# Mutating an antibody Fv against the protease Prp

The target is the ribosomal processing cysteine protease Prp from Bacillota.

Target sequence: MTKAVFWIENGEYIGFEISGHTGNNIIGKDIVCAAISAMTMLTVNTICDVYKQRANTSIDDSRASVSFKLKSRNKGSLGLIRGFYNELAALKEDYPENIDIRAEEILRKGVE

Starting Fv, numbered sequentially along each chain: VH: EVQLVESGGGLVQPGGSLRLSCAASGYSFLSGGIHWVRQAPGKGLEWIGGIVTLVGATIFSPKFKGRFTISADTSKNTAYLQMNSLRAEDTAVYYCARDFFFIALLYWGQGTLVTVSS VL: DIQMTQSPSSLSASVGDRVTITCRASSSISDNHLHWYQQKPGKAPKLLIYSASNLRSGVPSRFSGSRSGTDFTLTISSLQPEDFATYYCQQNYGTYTFGQGTKVEIK

This is the structural model for those sequences.
């Protein structure tokens, strides 16, 4: 199961974490994981390469996770992260056993 | 545990062909790409190309386009490097490596030696 | 193709020294596309730093990465015996390109 957590600050989607290879998937049946990885790459690279926004991208090997958080913002980058949330929510409707998605309000201090 | 195991290296004469295999396990094979990187004795790392395993799309360094091809068999979780018209300068250790979310080459095999000599 | 010019090509240093290795990209790339690898003789490379400044889990804090413009820097704050190795930068914007490597040797 892939777990997606999006971080919200003042109504804006400012980052996310994608994690999980839960349930030891059968070989060749990982199409949902591949789709999420491609959408993640599109989101991250468009923000960094096209919109030229600064962000922190982190990998945690132990949880098979990637996290991404904006350091600088524009309308395009914020809209793209919200769009990514919307697409994962839509994908969950077709694959409810493969995806767990939520959004969380973050506190600036003590969040990390 | 993620593992990549190369095989198929050995001695081959100039002008010959060789197919290397990269058997992958412990992760979602369709996620991201598999890459081939070589290192000639005493030299640096040289990227050959990669394959996006979901769709089979390949990208090559311009140096290797035309002589080398990359493929994958998703039923065996295995990527291949087909090398044709081999030359002495192709003598190297050949690594396969896996990216993580298309960011960096996080996992590497141990390499397989290819020697091109008459 | 984006070329990565790494300097120096080799250096000699003593245990405890501060070591700095620089990698220059031929055109501007984002931090997400610059990575550092360590390689010891007879072994596969290991990812050390990804996205310019992030340490891979298990990498000691004496390693750090930074950037200024098109120049990316790997720093070892206090060289240890296990740090004598060859270091490579690598970019992956479109294609993948490695720097030529920096061999760090004991003085």
């Amino acid at each position: 199961m892939t777990k997606a957590v999006f971080w919200i600050e003042n109504g804006e989607y400012i980052g996310f974490e994608i994690s999980g290879h839960t349930g030891n998937n059968i070989i060749g049946k990982d199409i949902v994981c591949a789709a999420i990885s491609a959408m993640t790459m599109l989101t991250v690279n468009t923000i960094c390469d096209v919109y030229k926004q600064r962000a922190n991208t982190s990998i945690d090997d132990s949880r098979a996770s990637v996290s991404f958080k904006l350091k600088s913002r524009n309308k395009g980058s914020l809209g793209l992260i919200r769009g990514f949330y919307n697409e994962l929510a839509a994908l969950k409707e077709d694959y409810p056993e493969n995806i767990d998605i939520r959004a969380e309000e973050i506190l600036r201090k003590g969040v990390e | 545990e993620v593992q990549l195991v190369e095989s198929g290296g050995g001695l081959v004469q100039p002008g010959g062909s060789l197919r290397l295999s990269c058997a992958a396990s412990g992760y979602s094979f369709l996620s991201g790409g598999i890459h081939w990187v070589r290192q000639a004795p005493g030299k640096g790392l040289e990227w050959i190309g990669g394959i996006v395993t979901l769709v089979g799309a390949t990208i090559f360094s311009p140096k290797f386009k035309g002589r080398f091809t990359i493929s994958a068999d998703t039923s065996k979780n295995t990527a291949y490097l087909q090398m044709n018209s081999l030359r002495a300068e192709d003598t190297a250790v050949y690594y396969c490596a896996r990216d993580f979310f298309f960011i960096a080459l996080l996992y590497w095999g141990q390499g397989t030696l290819v020697t091109v000599s008459s | 193709d984006i070329q990565m010019t790494q300097s120096p090509s080799s250096l000699s240093a003593s245990v405890g020294d501060r070591v700095t290795i620089t990698c220059r990209a031929s055109s501007s790339i984002s931090d997400n596309h610059l990575h550092w690898y360590q390689q010891k003789p007879g072994k596969a490379p290991k990812l050390l730093i990804y996205s310019a400044s992030n340490l891979r889990s298990g990498v000691p804090s004496r390693f750090s990465g930074s950037r200024s413009g098109t120049d990316f820097t790997l720093t070892i704050s206090s060289l240890q015996p296990e740090d004598f190795a060859t270091y490579y930068c690598q970019q992956n914007y479109g294609t993948y390109t490695f720097g030529q490597g920096t061999k760090v040797e004991i003085k």

All structures and binding effects described here are computed predictions, not measurements.

## Trial 1: light-chain H33R

Taken alone, the H33R variant is predicted to bind about as tightly as the template, our best design so far and for now the starting Fv. In CDR-L1, His33 hydrogen-bonds to target Asp49, and arginine makes this a salt bridge. The charges match, but trading one polar contact for another apparently gains little, so histidine stays.

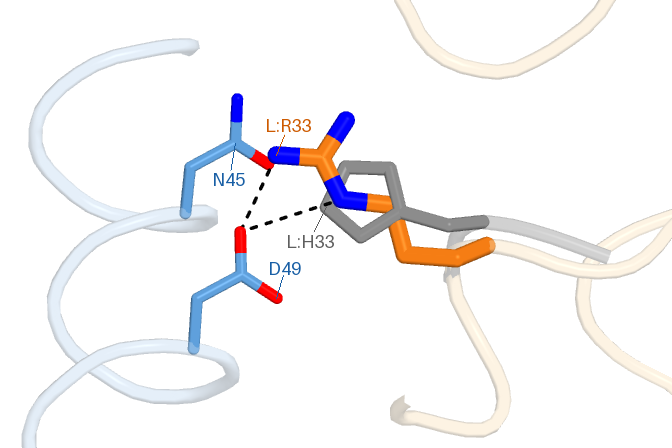
Light-chain H33R beside target Asn45 and Asp49, with the old side chain gray, the new one orange and target residues blue. Here and below, any dashes link polar atoms that lie close in one sampled model; the text goes by what most predictions agree on, which may be fewer bonds.

## Trial 2: heavy-chain S31V

One would expect S31V to bind about as tightly as the template. Ser31 in CDR-H1 only grazes target Cys33, Ala34 and Ser37, whereas valine rests against His21, Cys33 and Ala34. The extra contact brings no clear benefit, and the template stands.

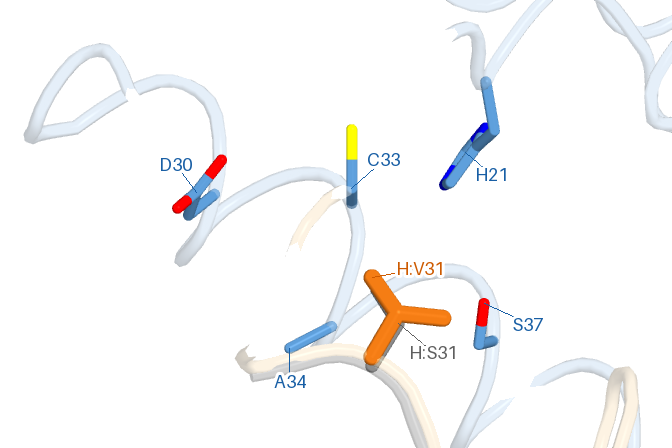
Heavy-chain S31V near target His21, Cys33, Ala34 and Ser37.

## Trial 3: light-chain S30N + N32V + H33R

For S30N + N32V + H33R, the predicted affinity improves. Ser30 bonded to target Asp49; Asn30 instead bonds to the backbone of Cys48 and Gln53. Val32 gives up asparagine's hydrogen bond to target Thr57 and nestles against Cys48 and Thr57, while light-chain Ser51 and Asn54 pick up bonds to that threonine. Arg33 engages target Asn45 as well as Asp49.

H33R alone was neutral, so the gain probably needs one or both neighbours. All three mutations enter the template.

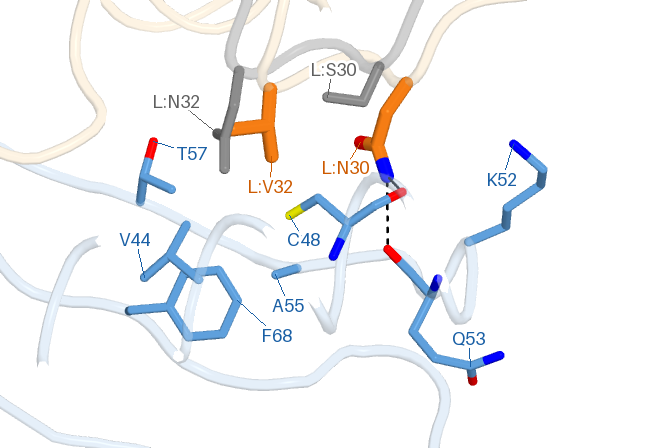
Light-chain N32V and S30N among target Val44, Cys48, Gln53 and Thr57.

## Trial 4: light-chain Y50L

On its own, Y50L is predicted to bind less tightly than the template. Framework Tyr50 lies along target Ser58 and Ile59 and hydrogen-bonds to the Ile59 backbone. Leucine still covers this strand but cannot make the bond, which plausibly explains the loss. Tyrosine stays.

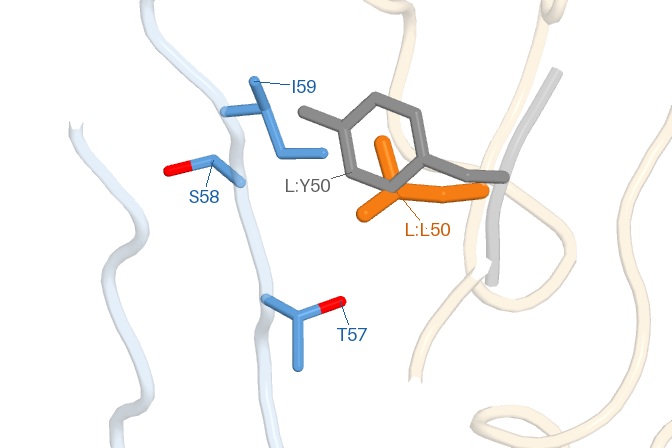
Light-chain Y50L against target Thr57, Ser58 and Ile59.

## Trial 5: heavy-chain S28R + F102M + light-chain Y50T

One would expect S28R + F102M + Y50T to bind far more weakly than the template. Arg28 exchanges serine's bond to target Asp30 for bonds to Thr2 and the Gly23 backbone. In CDR-H3, Phe102 touched target Thr40, Val44 and Val66, whereas methionine meets only Met41. Thr50 bonds to target Thr57 but abandons Ser58 and Ile59. Losing Tyr50 probably contributes, though the effects cannot be separated. None is kept.

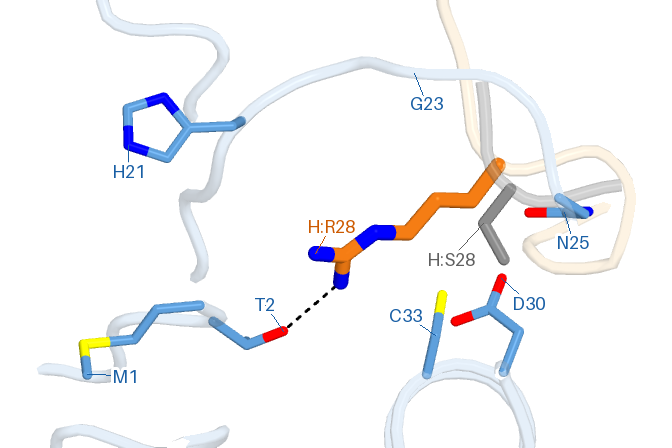
Heavy-chain S28R near target Thr2, Gly23, Asp30 and Cys33.

## Trial 6: light-chain S57I

For S57I, the predicted affinity holds steady. Ser57 in CDR-L2 brushes target Asp61, and isoleucine leans on Asp60. An acidic patch presumably offers a hydrocarbon side chain little, and serine remains.

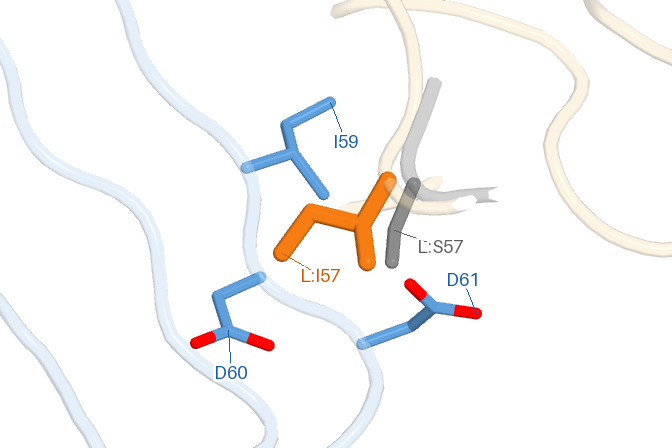
Light-chain S57I beside target Ile59, Asp60 and Asp61.

## Trial 7: heavy-chain F102L + light-chain V32F + R33Y

Taken together, F102L + V32F + R33Y are predicted to bind far less tightly than the template. Leu102, like methionine earlier, contacts only target Met41. Phe32 extends valine's contacts to target Val44 and Phe68. Tyr33 keeps the bond to target Asn45 but forfeits the Asp49 salt bridge. The added aromatic surface may not repay the lost charge pair and CDR-H3 packing. The template is unchanged.

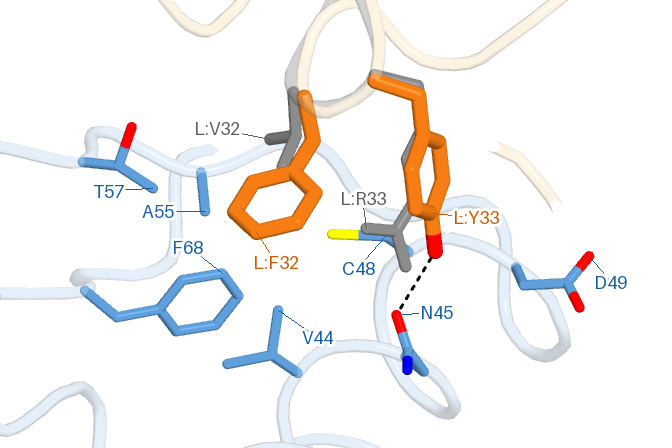
Light-chain V32F and R33Y near target Val44, Asn45, Cys48, Asp49 and Phe68.

## Trial 8: heavy-chain G26F + Y27R + light-chain Y93L

One would expect G26F + Y27R + Y93L to bind more weakly than the template. Neither glycine nor phenylalanine at position 26 holds the target. Tyr27 skimmed target Gly23 and Asn24; in a shifted pose, Arg27 skims Asp61 and Ala64. Leu93 in CDR-L3 touches target Asp49, as tyrosine did. The shift, which costs heavy-chain Phe101 its contact with target Ile18, may matter more than these side chains' own contacts. All three are dropped.

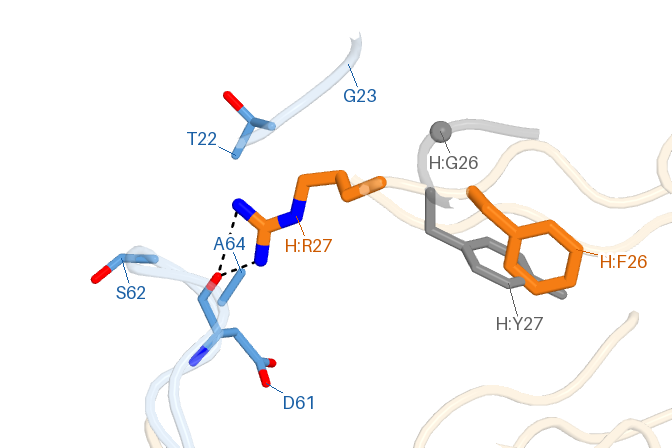
Heavy-chain Y27R and G26F near target Gly23, Asp61 and Ala64, with the old binder laid onto the new pose.

## Trial 9: heavy-chain S31K

For S31K, the predicted affinity declines. In this template Ser31 hydrogen-bonds to the backbone of target Cys33 and Ala34. Lysine loses those bonds and makes only glancing contact with Gly20, Cys33 and Ser37. Since valine was tolerated, I suspect length or charge is the problem in this uncharged spot. Serine stays.

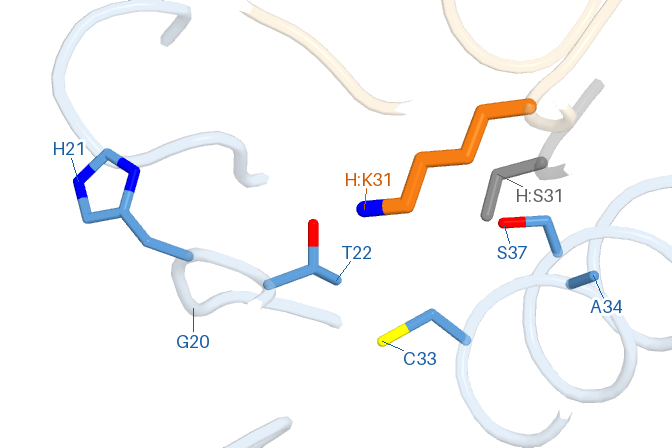
Heavy-chain S31K near target Gly20, Cys33, Ala34 and Ser37.

## Trial 10: heavy-chain L54Y

By itself, L54Y is predicted to bind more tightly than the template. Leu54 in CDR-H2 reaches only target Ala34, while tyrosine spreads along the helix over Ala34, Ser37, Ala38 and Met41. Small helix side chains leave room for a flat ring, a likely source of the gain. Elsewhere, heavy-chain Tyr107 gains a bond to target Asp61 and heavy-chain Ser28 loses its bond to Asp30. Tyr54 joins the template.

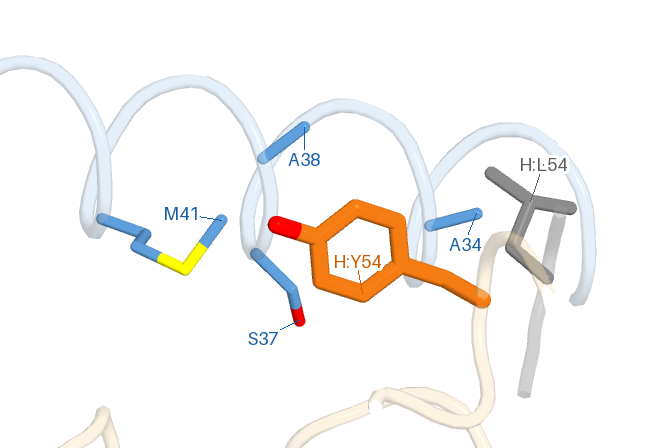
Heavy-chain L54Y along target Ala34, Ser37, Ala38 and Met41.

## Trial 11: heavy-chain L30S + Y54A + F102G

One would expect L30S + Y54A + F102G to bind about as tightly as the template. Leu30 lay against target Asp30, Tyr54 along the helix and Phe102 against Met41; their smaller replacements hardly reach the target. Heavy-chain Gly32 gains a backbone bond to target Ser37, but the contacts do not really explain why so much trimming is tolerated. The template stands.

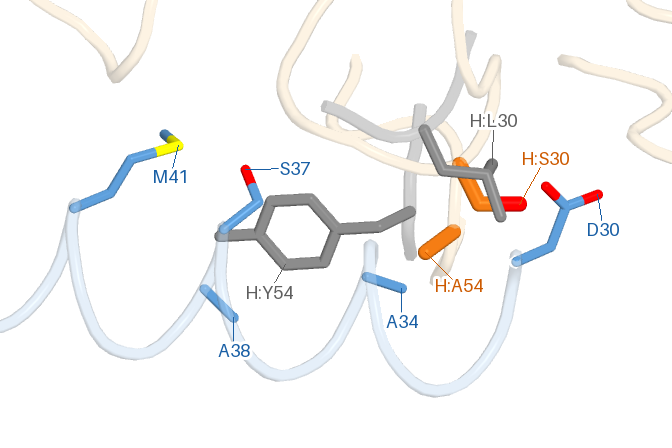
Heavy-chain Y54A and L30S near target Asp30, Ala34, Ser37 and Met41.

## Trial 12: heavy-chain S31N + F100T + light-chain Y50L

For S31N + F100T + Y50L, the predicted affinity declines sharply. Asn31, like serine here, is only lightly engaged. Phe100 in CDR-H3 spans target Ile59, Ala64, Ser65 and Val66, but threonine retains just Val66. Leu50 again lacks the bond to the target's Ile59 backbone. Removing both rings around Ile59 probably compounds the loss seen with Y50L alone. None is carried forward.

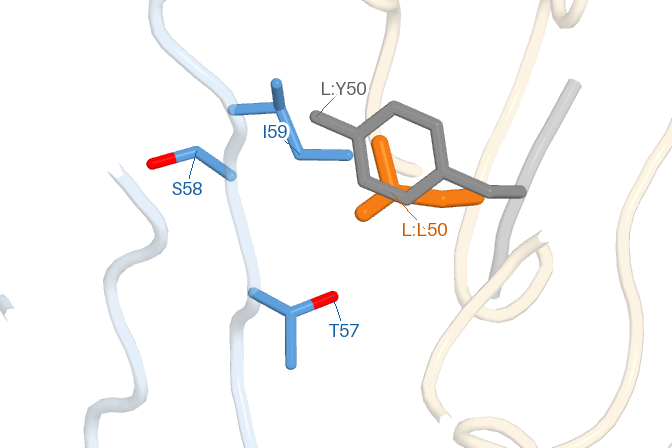
Light-chain Y50L beside target Thr57, Ser58 and Ile59.

## Trial 13: heavy-chain S31V + A57V + light-chain Y93T

In combination, S31V + A57V + Y93T are predicted to bind more tightly than the template. Ser31 grazed target Ser37, and Val31 now sits against Thr40. Heavy-chain position 57 has no lasting target contact before or after, and Thr93 keeps tyrosine's contact with target Asp49.

The pose shifts: heavy-chain Phe29 meets target Gly20, and Tyr54 slides from target Ser37 and Ala38 toward Cys33. This reseating may underlie the gain, but no single mutation can be credited, and S31V was neutral in the starting Fv. All three enter the template.

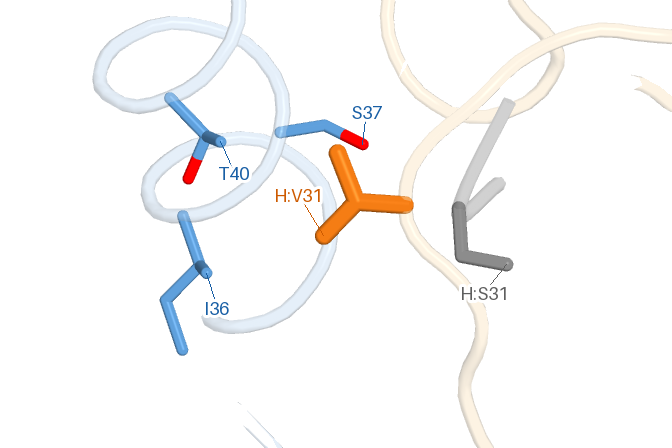
Heavy-chain S31V near target Ile36, Ser37 and Thr40.

## Trial 14: light-chain R56S

Taken alone, R56S is predicted to bind about as tightly as the template. Arg56 in CDR-L2 forms a salt bridge with target Asp61, and serine makes no lasting contact. Perhaps solvent exposure makes that bridge worth little. Arginine is retained.

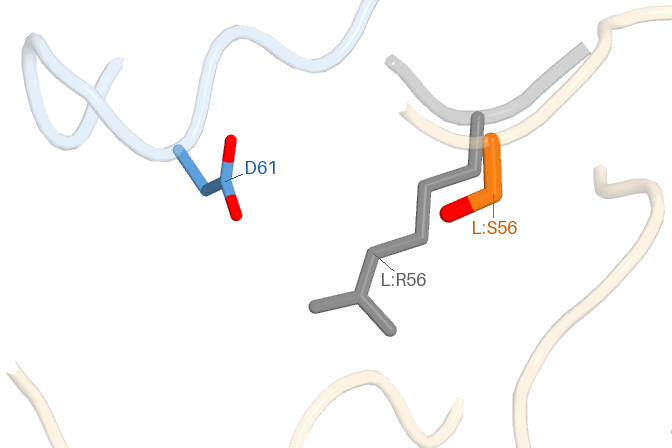
Light-chain R56S beside target Asp61.

## Trial 15: heavy-chain F100V

One would expect F100V to bind more weakly than the template. Valine, like threonine earlier, keeps target Val66 but lets go of Ile59, Ala64 and Ser65, and the pose shifts. Hydrophobicity alone seems insufficient; this site apparently needs the ring's reach. Phenylalanine stays.

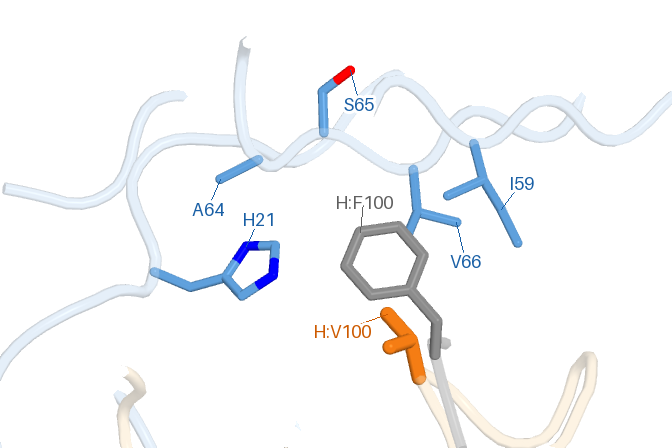
Heavy-chain F100V near target Ile59, Ala64, Ser65 and Val66.

## The resulting design

The best design comes from trial 13 and carries heavy-chain S31V + L54Y + A57V and light-chain S30N + N32V + H33R + Y93T. It is predicted to bind far more tightly than the starting Fv, with a confidently modelled interface.

Final sequence: VH: EVQLVESGGGLVQPGGSLRLSCAASGYSFLVGGIHWVRQAPGKGLEWIGGIVTYVGVTIFSPKFKGRFTISADTSKNTAYLQMNSLRAEDTAVYYCARDFFFIALLYWGQGTLVTVSS VL: DIQMTQSPSSLSASVGDRVTITCRASSSINDVRLHWYQQKPGKAPKLLIYSASNLRSGVPSRFSGSRSGTDFTLTISSLQPEDFATYYCQQNTGTYTFGQGTKVEIK

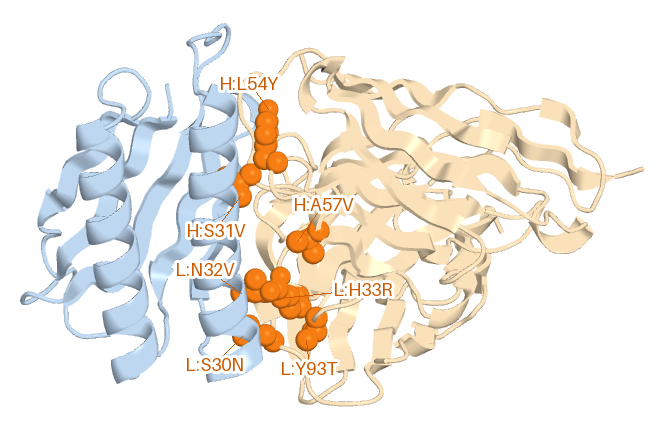
The final complex, with the target pale blue, the binder pale orange and side chains that differ from the start as orange spheres.

## What Prp wants from a binder

The predictions favor aromatic rings around target Ile59: heavy-chain Phe100 reaching across to Val66, and light-chain Tyr50 bonding to the strand's backbone. Heavy-chain Phe101 fills the adjoining hydrophobic surface of target Phe16, Ile18, Thr40, Val44 and Val66, although it was never mutated.

Around target Cys48 and Asp49, they favor a light-chain combination of a backbone-bonding Asn30, a compact nonpolar Val32 and a positive Arg33. Along the target helix near Ala34, they prefer tyrosine to leucine at heavy-chain 54, though alanine passes in one combination. Heavy-chain 31 suits a small residue such as serine or valine.

The changes to avoid are shrinking heavy-chain Phe100, replacing light-chain Tyr50 and putting lysine at heavy-chain 31. Light-chain contacts with target Asp60 and Asp61 make little predicted difference, so an extra contact or salt bridge is not by itself a sign of a better design.